The target is a HEAT repeat domain-containing protein from a marine sediment metagenome.

Target sequence (possibly one domain of the protein): MAENKDVEGLIGVLIHNKNKHIVKRAIFALGEIKDKKAVEPLIEVGLKSGLITIRSAAIRALGDIGSNEAVKPLTMLMNDEKEKLNVREEISEVLGKIASEEVVTSLIAALG

Starting minibinder sequence: MSEEDKRIIKLLLKIIKEYEQEIKNLKKKLKKKSKKSDKITIKAEIIRSEKNIKNLEKVIKVL

Co-folded model of the target and the binder:
């Protein structure tokens, strides 16, 4: 119960708050909670932020959550971020993490 | 395979080729450097780019 309100409140901070430090902390918390409800807001608001520090935080949070839903948006962002090599490297690492977890999940399903 | 998946794979392959070209350029740069610290830096950049390629190849395998 409190955990659901925490996620909803943190998503509200991500969407509405203008203080980049508070928004960044909310993004980190969403990544720690790993609730898939945060995936769409992180993609639509976090990844599309004009601030590189917010985009980087969102990239990492999506990797922590591990949802396949992030693969296509992250790939498209990586193509757009050509000139920002550290962002491309973060995305490459995160995509590799998500892909590795997908292989494990598929193997477990095949064994079940 | 969906058309969107095919488009994403094509983008990933394009980015992989960009990393491969970067590695090629770094290897040329490495041959021209005499300073040990410059060589260490260039070698580290090559390793990072090779790791990035490997990560993107994993993504292609699961699409």
């Amino acid at each position: 119960m409190a955990e659901n309100k925490d996620v909803e409140g943190l998503i509200g901070v991500l969407i509405h708050n203008k203080n980049k430090h508070i928004v960044k902390r909310a993004i980190f918390a969403l990544g720690e909670i790993k609730d898939k409800k945060a995936v769409e807001p992180l993609i639509e608001v976090g990844l599309k932020s004009g601030l590189i520090t917010i985009r980087s935080a969102a990239i990492r949070a999506l990797g922590d959550i591990g949802s396949n839903e992030a693969v296509k948006p992250l790939t498209m962002l990586m193509n757009d971020e050509k000139e920002k090599l550290n962002v491309r490297e973060e995305i490459s690492e995160v995509l590799g993490k998500i892909a590795s977890e997908e292989v494990v999940t598929s193997l477990i399903a095949a064994l079940g | 395979m969906s058309e969107e998946d095919k488009r994403i794979i094509k983008l990933l392959l394009k980015i992989i080729k960009e990393y491969e070209q970067e590695i090629k350029n770094l290897k040329k740069k490495l041959k021209k450097k005499s300073k040990k610290s410059d060589k260490i830096t260039i070698k580290a950049e090559i390793i990072r780019s090779e790791k990035n390629i490997k990560n993107l190849e994993k993504v292609i395998k699961v699409l």

All structures and outcomes below are computed predictions, untested by experiment.

## Mutant 1: L11I

Leu11, in the binder's first helix, lay against Thr75 of the target. Its swap to isoleucine was judged a gain for predicted binding, and the mutant became the parent sequence. Ile11 kept the contact with Thr75 and also reached the target's Asn79, while the binder's Ile8 met target Met76. Isoleucine is as large and as nonpolar as leucine but branches closer to the backbone, so the benefit probably came from a better match of shape.

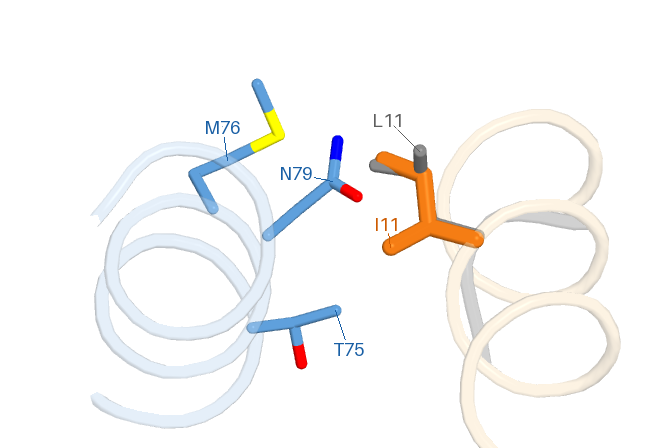
L11I beside target Thr75, Met76 and Asn79, with the old side chain in gray, the new one in orange and target residues in blue. In every panel, a dashed line is a polar contact in that particular model; the description keeps to bonds found in a majority of the models.

## Mutant 2: L12V/I15M/K51V

In the binder's first helix, Leu12 touched target Thr75, and Ile15 touched target Met78 and Asn79. Lys51, in the second helix, had no consistent partner. The predicted effect of the three swaps on binding was strongly unfavorable, and they were discarded. The model could no longer place the binder reliably on the target. Shortening Leu12 while putting a flexible methionine at position 15 may have disturbed the nonpolar face of the first helix, but no single swap could be blamed.

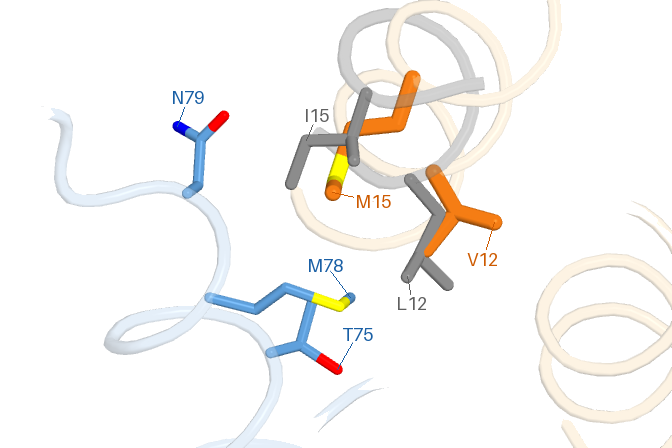
I15M and L12V with target Thr75, Met78 and Asn79.

## Mutant 3: N52A

Asn52, in the binder's second helix, rested against target Ser92. With alanine in its place, the model indicated that binding would probably be improved, and the swap joined L11I in the parent sequence. Ala52 only grazed Ser92, but its neighbors found new partners. The binder's Asn55 formed a hydrogen bond to the Ser92 backbone, and its Tyr19 gave up a hydrogen bond to Ser92 and settled against target Met78. The smaller side chain may have made room for this arrangement, and alanine also favors a helix more than asparagine does.

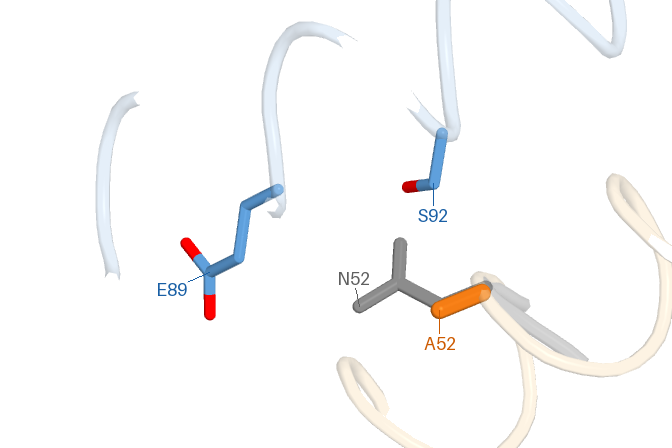
N52A with target Glu89 and Ser92.

## Mutant 4: I15S

The binder's Ile15, in contact with target Met78 and Asn79, was now changed on its own. Carrying serine there, the binder was predicted to form a much weaker interaction than the parent sequence, so isoleucine stayed. Ser15 scarcely reached Met78. The binder also lost the hydrogen bond from Lys14 to target Asn79, the salt bridge from Glu18 to target Arg88, and the contact of Tyr19 with Met78. A small polar group cannot cover a methionine as a large aliphatic one can, and the wider losses suggested that position 15 helped seat this whole stretch of helix.

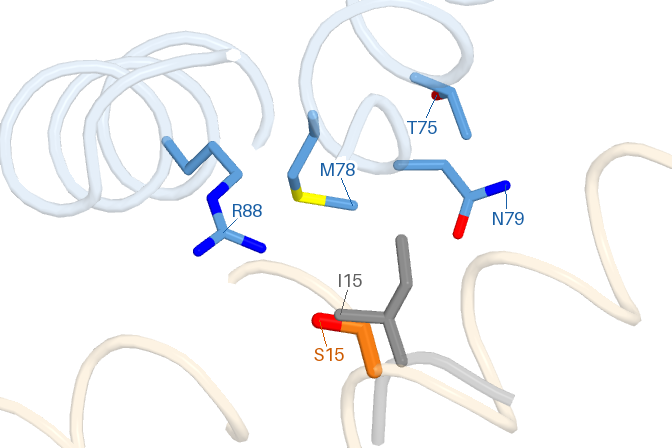
I15S with target Thr75, Met78, Asn79 and Arg88.

## Mutant 5: K58F

Lys58, near the end of the binder's second helix, made a hydrogen bond to target Ser100. The binder bearing phenylalanine there was expected to stick to the target far worse than the parent sequence and was set aside. The ring lay against the target's Ala99, Ser100 and Val103, but it could not supply the hydrogen bond, and the binder's Arg7 lost contact with target Met76. The added nonpolar contact apparently did not make up for what was lost.

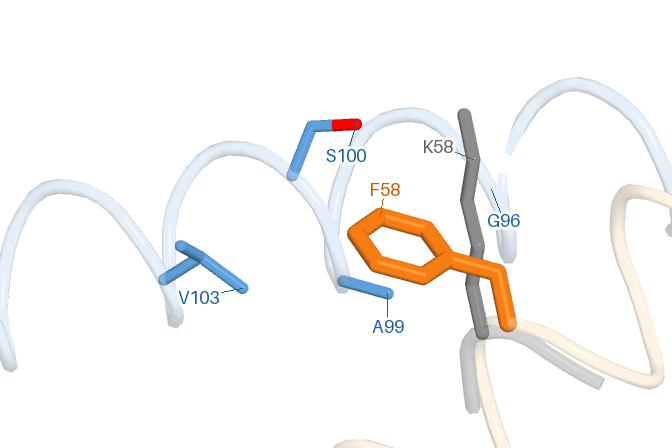
K58F with target Gly96, Ala99, Ser100 and Val103.

## Mutant 6: I11K/E18R/L56I

The binder's Ile11 touched target Thr75, Met76 and Asn79, its Glu18 formed a salt bridge with target Arg88, and its Leu56 touched target Met78 and Ser92. The three swaps left the predicted hold on the target much looser, and none was kept. No dependable model of the complex emerged. Lysine would bring a charge into a closely fitted site, and arginine would face Arg88 with a like charge. Either could have been harmful, as could the change of shape at position 56.

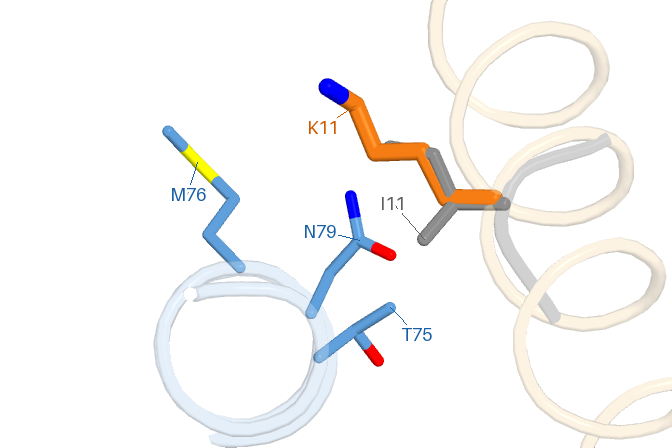
I11K with target Thr75, Met76 and Asn79.

## Mutant 7: N55L

The binder's Asn55 sat against target Ser92 and Gly96 and was hydrogen-bonded to the Ser92 backbone. Replacing it with leucine amounted to a large loss for predicted binding, and the parent sequence stood. The binder's position on the target became uncertain. Leucine is close to asparagine in size, but its side chain cannot form hydrogen bonds, so it would probably cover a polar backbone group without giving it a partner.

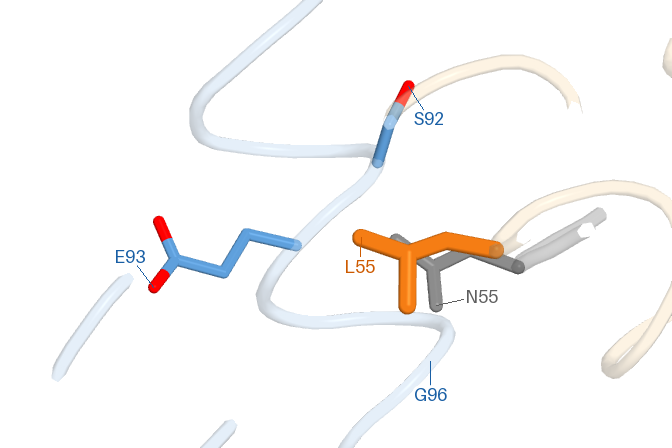
N55L with target Ser92, Glu93 and Gly96.

## Mutant 8: E4R

Glu4, at the start of the binder's first helix, lay alongside target Lys72. The computed effect of an arginine there was highly unfavorable to binding, and the swap was dropped. Arg4 placed its positive charge close to that of Lys72, and the binder's Arg7 no longer touched target Met76. Repulsion between the like charges was the most likely cause.

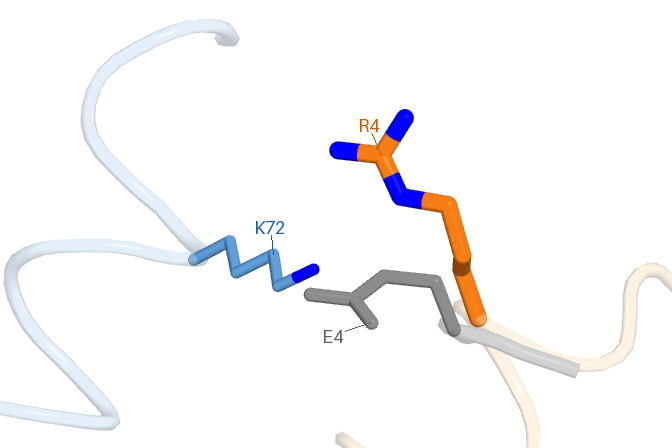
E4R with target Lys72.

## Mutant 9: R48Y

Arg48, in the binder's second helix, made only glancing contact with target Glu89 in the parent sequence. With tyrosine there, the prediction was that binding would probably be compromised, so arginine was retained. Tyr48 made fuller contact with Glu89, yet it carried no positive charge. Opposite charges attract even when they hardly touch, and losing that attraction may have cost more than the ring contributed.

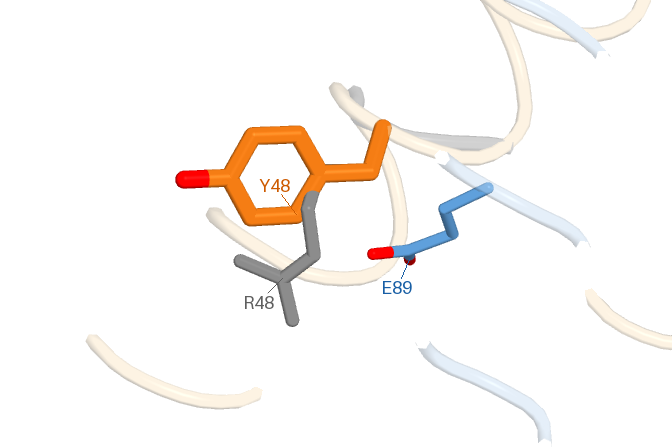
R48Y with target Glu89.

## Mutant 10: I8E/I15V/N55S

The binder's Ile8 touched target Lys72 and Thr75, its Ile15 touched Met78 and Asn79, and its Asn55 met Ser92 and Gly96, bonding to the Ser92 backbone. Carrying all three swaps, the binder had a far weaker computed interaction than the parent sequence, which remained unchanged. The model settled on no trustworthy binding arrangement. The mutant had exchanged a nonpolar contact residue for a charged one and shortened two others, plausibly weakening the contacts of both helices at once. The share due to each swap was unknown.

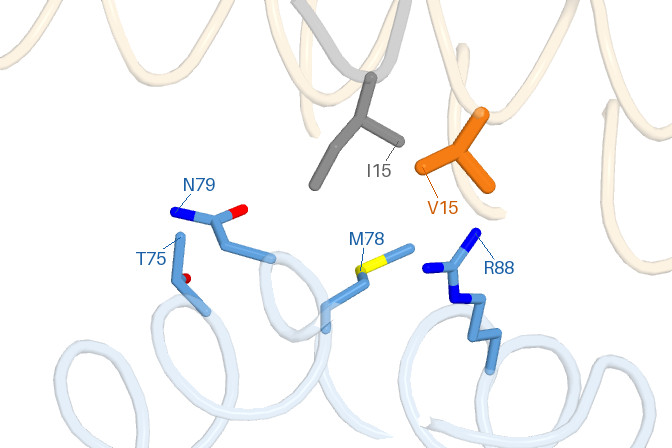
I15V with target Thr75, Met78, Asn79 and Arg88.

## Mutant 11: K51L

The binder's Lys51 just brushed target Glu93. The binder bearing leucine there was predicted to stick much less well than the parent sequence and was not taken further. Leu51 found no lasting contact with the target, and Asn55, one helical turn away, lost its hydrogen bond to the backbone of target Ser92. The lysine's charge may have helped hold the second helix near the acidic Glu93, although so faint a contact did not by itself explain the size of the loss.

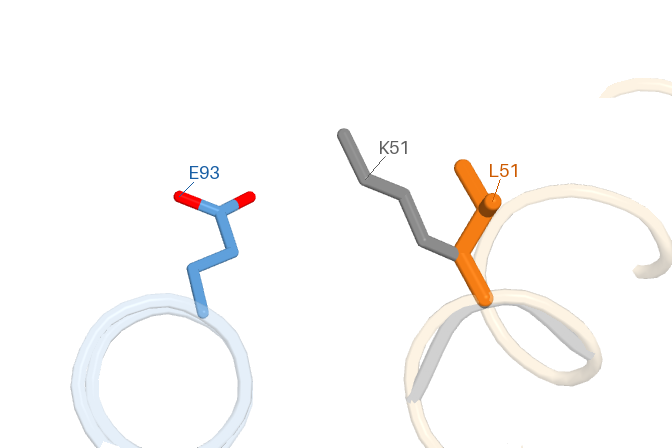
K51L with target Glu93.

## Mutant 12: R7E/I15L/R48K

The binder's Arg7 touched target Met76, its Ile15 touched Met78 and Asn79, and its Arg48 skimmed Glu89. Together the swaps left the modelled hold on the target tighter, and all three entered the parent sequence alongside L11I and N52A.

Glu7 had no regular partner on the target, Leu15 touched Met78 but not Asn79, and Lys48 came into fuller contact with Glu89. The binder's Leu56 also lost its contact with target Ser92. These changes offered no clear explanation for the gain, and no swap could be credited alone. The mutant did, however, preserve a large aliphatic side chain at position 15 and a positive charge at position 48.

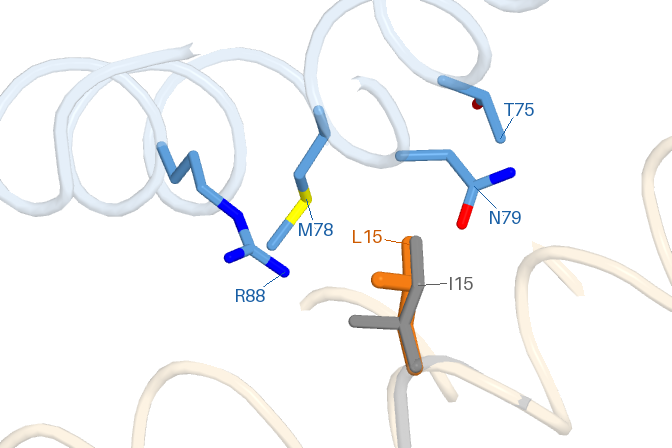
I15L with target Thr75, Met78, Asn79 and Arg88.

## Mutant 13: K58F

The phenylalanine swap was repeated in the updated parent sequence, where the binder's Lys58 still made its hydrogen bond to target Ser100. It counted as a loss for predicted binding, though a smaller one than before, and lysine was kept. Phe58 again lay against the target's Ala99, Ser100 and Val103, and this time the binder's Val62 lost contact with target Glu102. The agreement between two backgrounds supported the inference that this site suited a flexible hydrogen-bond donor better than a bulky ring.

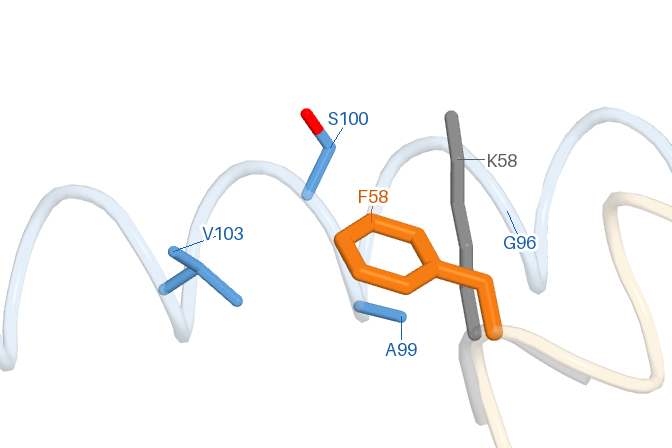
K58F with target Gly96, Ala99, Ser100 and Val103.

## Mutant 14: V59N

Val59, in the binder's second helix, rested on target Leu95. Asparagine at this position was predicted to be very unfavorable for binding and was rejected. The bound arrangement could not be modelled with any certainty. Valine and leucine form a simple hydrophobic contact, whereas an amide pressed against leucine would have to shed water without gaining a hydrogen bond from that side chain. This mismatch was the probable cause.

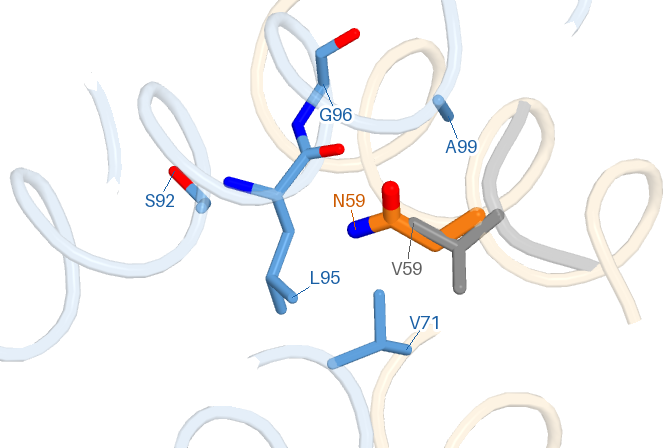
V59N, laid onto the pose of the parent sequence, with target Val71, Ser92, Leu95, Gly96 and Ala99.

## Mutant 15: N55D

The binder's Asn55, still touching target Ser92 and Gly96 and bonded to the Ser92 backbone, was swapped for aspartate. According to the model, binding would probably be compromised, so asparagine remained. Asp55 kept both contacts but lost the hydrogen bond. The two residues have almost the same shape, but asparagine can donate a hydrogen bond to a backbone carbonyl and charged aspartate cannot. Together with N55L, this pointed to the amide's donor group as the useful feature. The new negative charge near target Glu93 may also have hurt.

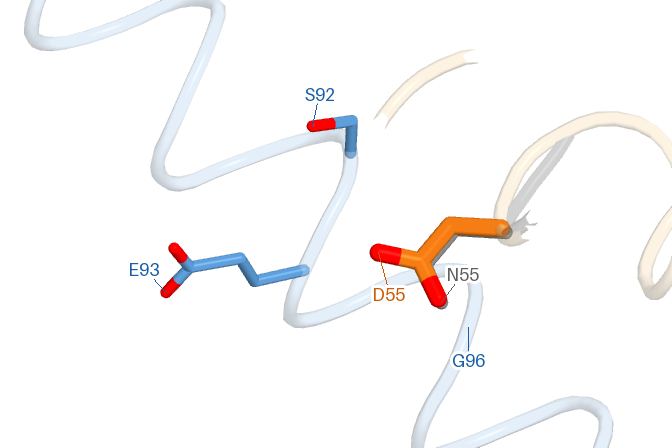
N55D with target Ser92, Glu93 and Gly96.

## Mutant 16: K29E

Lys29, far along the binder's first helix, had no persistent contact with the target. Carrying glutamate there, the binder formed a predicted interaction that roughly matched that of the parent sequence, and the swap was not adopted. Glu29 likewise made no steady contact. The charge reversal was presumably too far from the interface to matter.

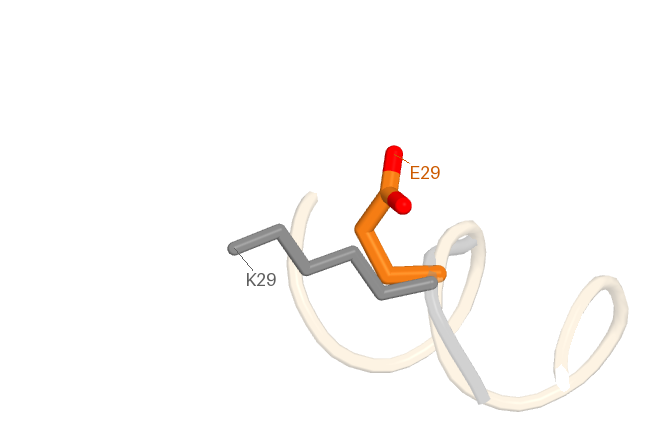
K29E, with no target residue close enough to be drawn.

## Mutant 17: I11V/L15H/V59A

The binder's Ile11 touched target Thr75 and Asn79, its Leu15 touched Met78, and its Val59 touched Leu95. The binder bearing these swaps was computed to stick far worse than the parent sequence, and they were abandoned.

Val11 kept the same partners, and His15 stayed against Met78 while adding a hydrogen bond to Asn79, but Ala59 hardly reached the target's Leu95 and Ala99. The binder's Lys48 gained a salt bridge with target Glu89, and its Leu56 regained contact with Ser92. Against this, the Glu18 salt bridge to target Arg88 and the Tyr19 contact with target Met78 disappeared, as they had with I15S. The new interactions apparently could not offset those losses and the trimming of nonpolar side chains, though the swaps could not be weighed separately.

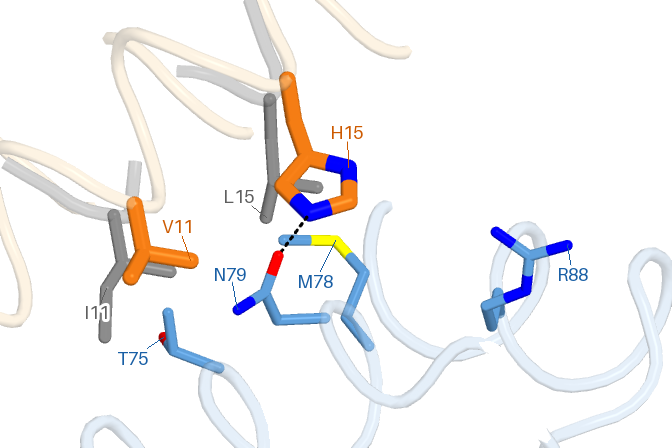
I11V and L15H with target Thr75, Met78, Asn79 and Arg88.

## Mutant 18: E4Q/D5W/E18Q

The binder's Glu4 and Glu18 formed salt bridges with target Lys72 and Arg88, respectively, while its Asp5 had no fixed partner. The swaps left the expected hold on the target considerably looser, and the parent sequence was retained. Gln4 still touched Lys72, Trp5 reached target Val71, and Gln18 only brushed Arg88. Glutamine resembles glutamate in shape but lacks its charge, so both salt bridges were gone. Their loss was a plausible cause, although the bulky tryptophan may also have contributed.

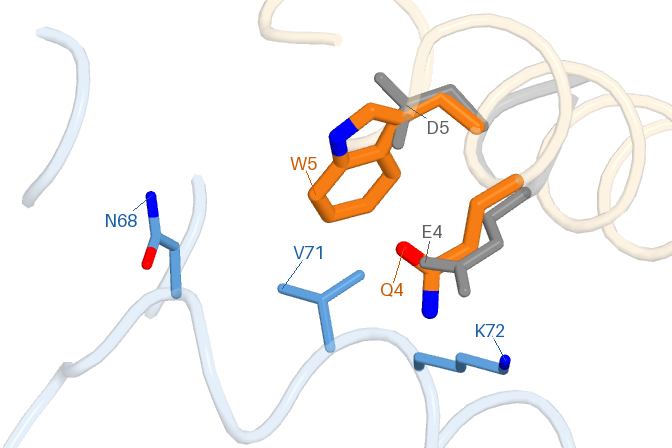
D5W and E4Q with target Asn68, Val71 and Lys72.

## The final design

The best design was mutant 12, which carried R7E/L11I/I15L/R48K/N52A. Its predicted binding was far better than that of the starting design, and its interface was modelled with confidence.

Final sequence: MSEEDKEIIKILLKLIKEYEQEIKNLKKKLKKKSKKSDKITIKAEIIKSEKAIKNLEKVIKVL

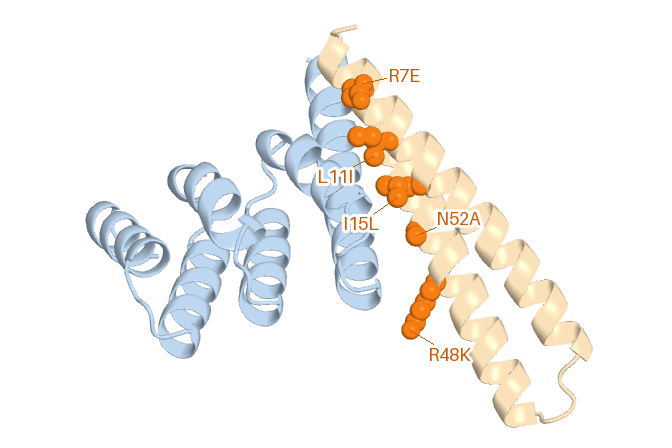
The whole final complex, with the target in pale blue, the binder in pale orange and the side chains that differ from the start as orange spheres.

## What the predictions favored

The predictions favored a largely nonpolar binder face spanning two helices. On the first, Ile8, Ile11 and Leu12 gathered around target Thr75, with isoleucine preferred to leucine at position 11. Target Met78 was covered by Leu15 and Tyr19, together with Leu56 from the second helix, and position 15 did best with a large aliphatic side chain. Val59 supplied a nonpolar partner for target Leu95, and Val62 lay against target Ala99 and Glu102. At position 52, alanine was preferred to asparagine beside target Ser92.

Around this face, the predictions favored matched polar groups. Acidic residues at binder positions 4 and 18 paired with target Lys72 and Arg88, while basic residues at 48 and 51 suited the region of target Glu89 and Glu93. Hydrogen bonds ran from the binder's Asn55 to the Ser92 backbone, from Lys58 to Ser100, and from Lys14 to Asn79, although position 14 was never varied.

The changes to avoid, by these predictions, were a small polar residue at position 15, a polar one at 59, a positive charge facing target Lys72, and the loss of the donor at 55. Nonpolar or aromatic replacements for the basic residues at 48, 51 and 58 were also disfavored, even when they touched more of the target.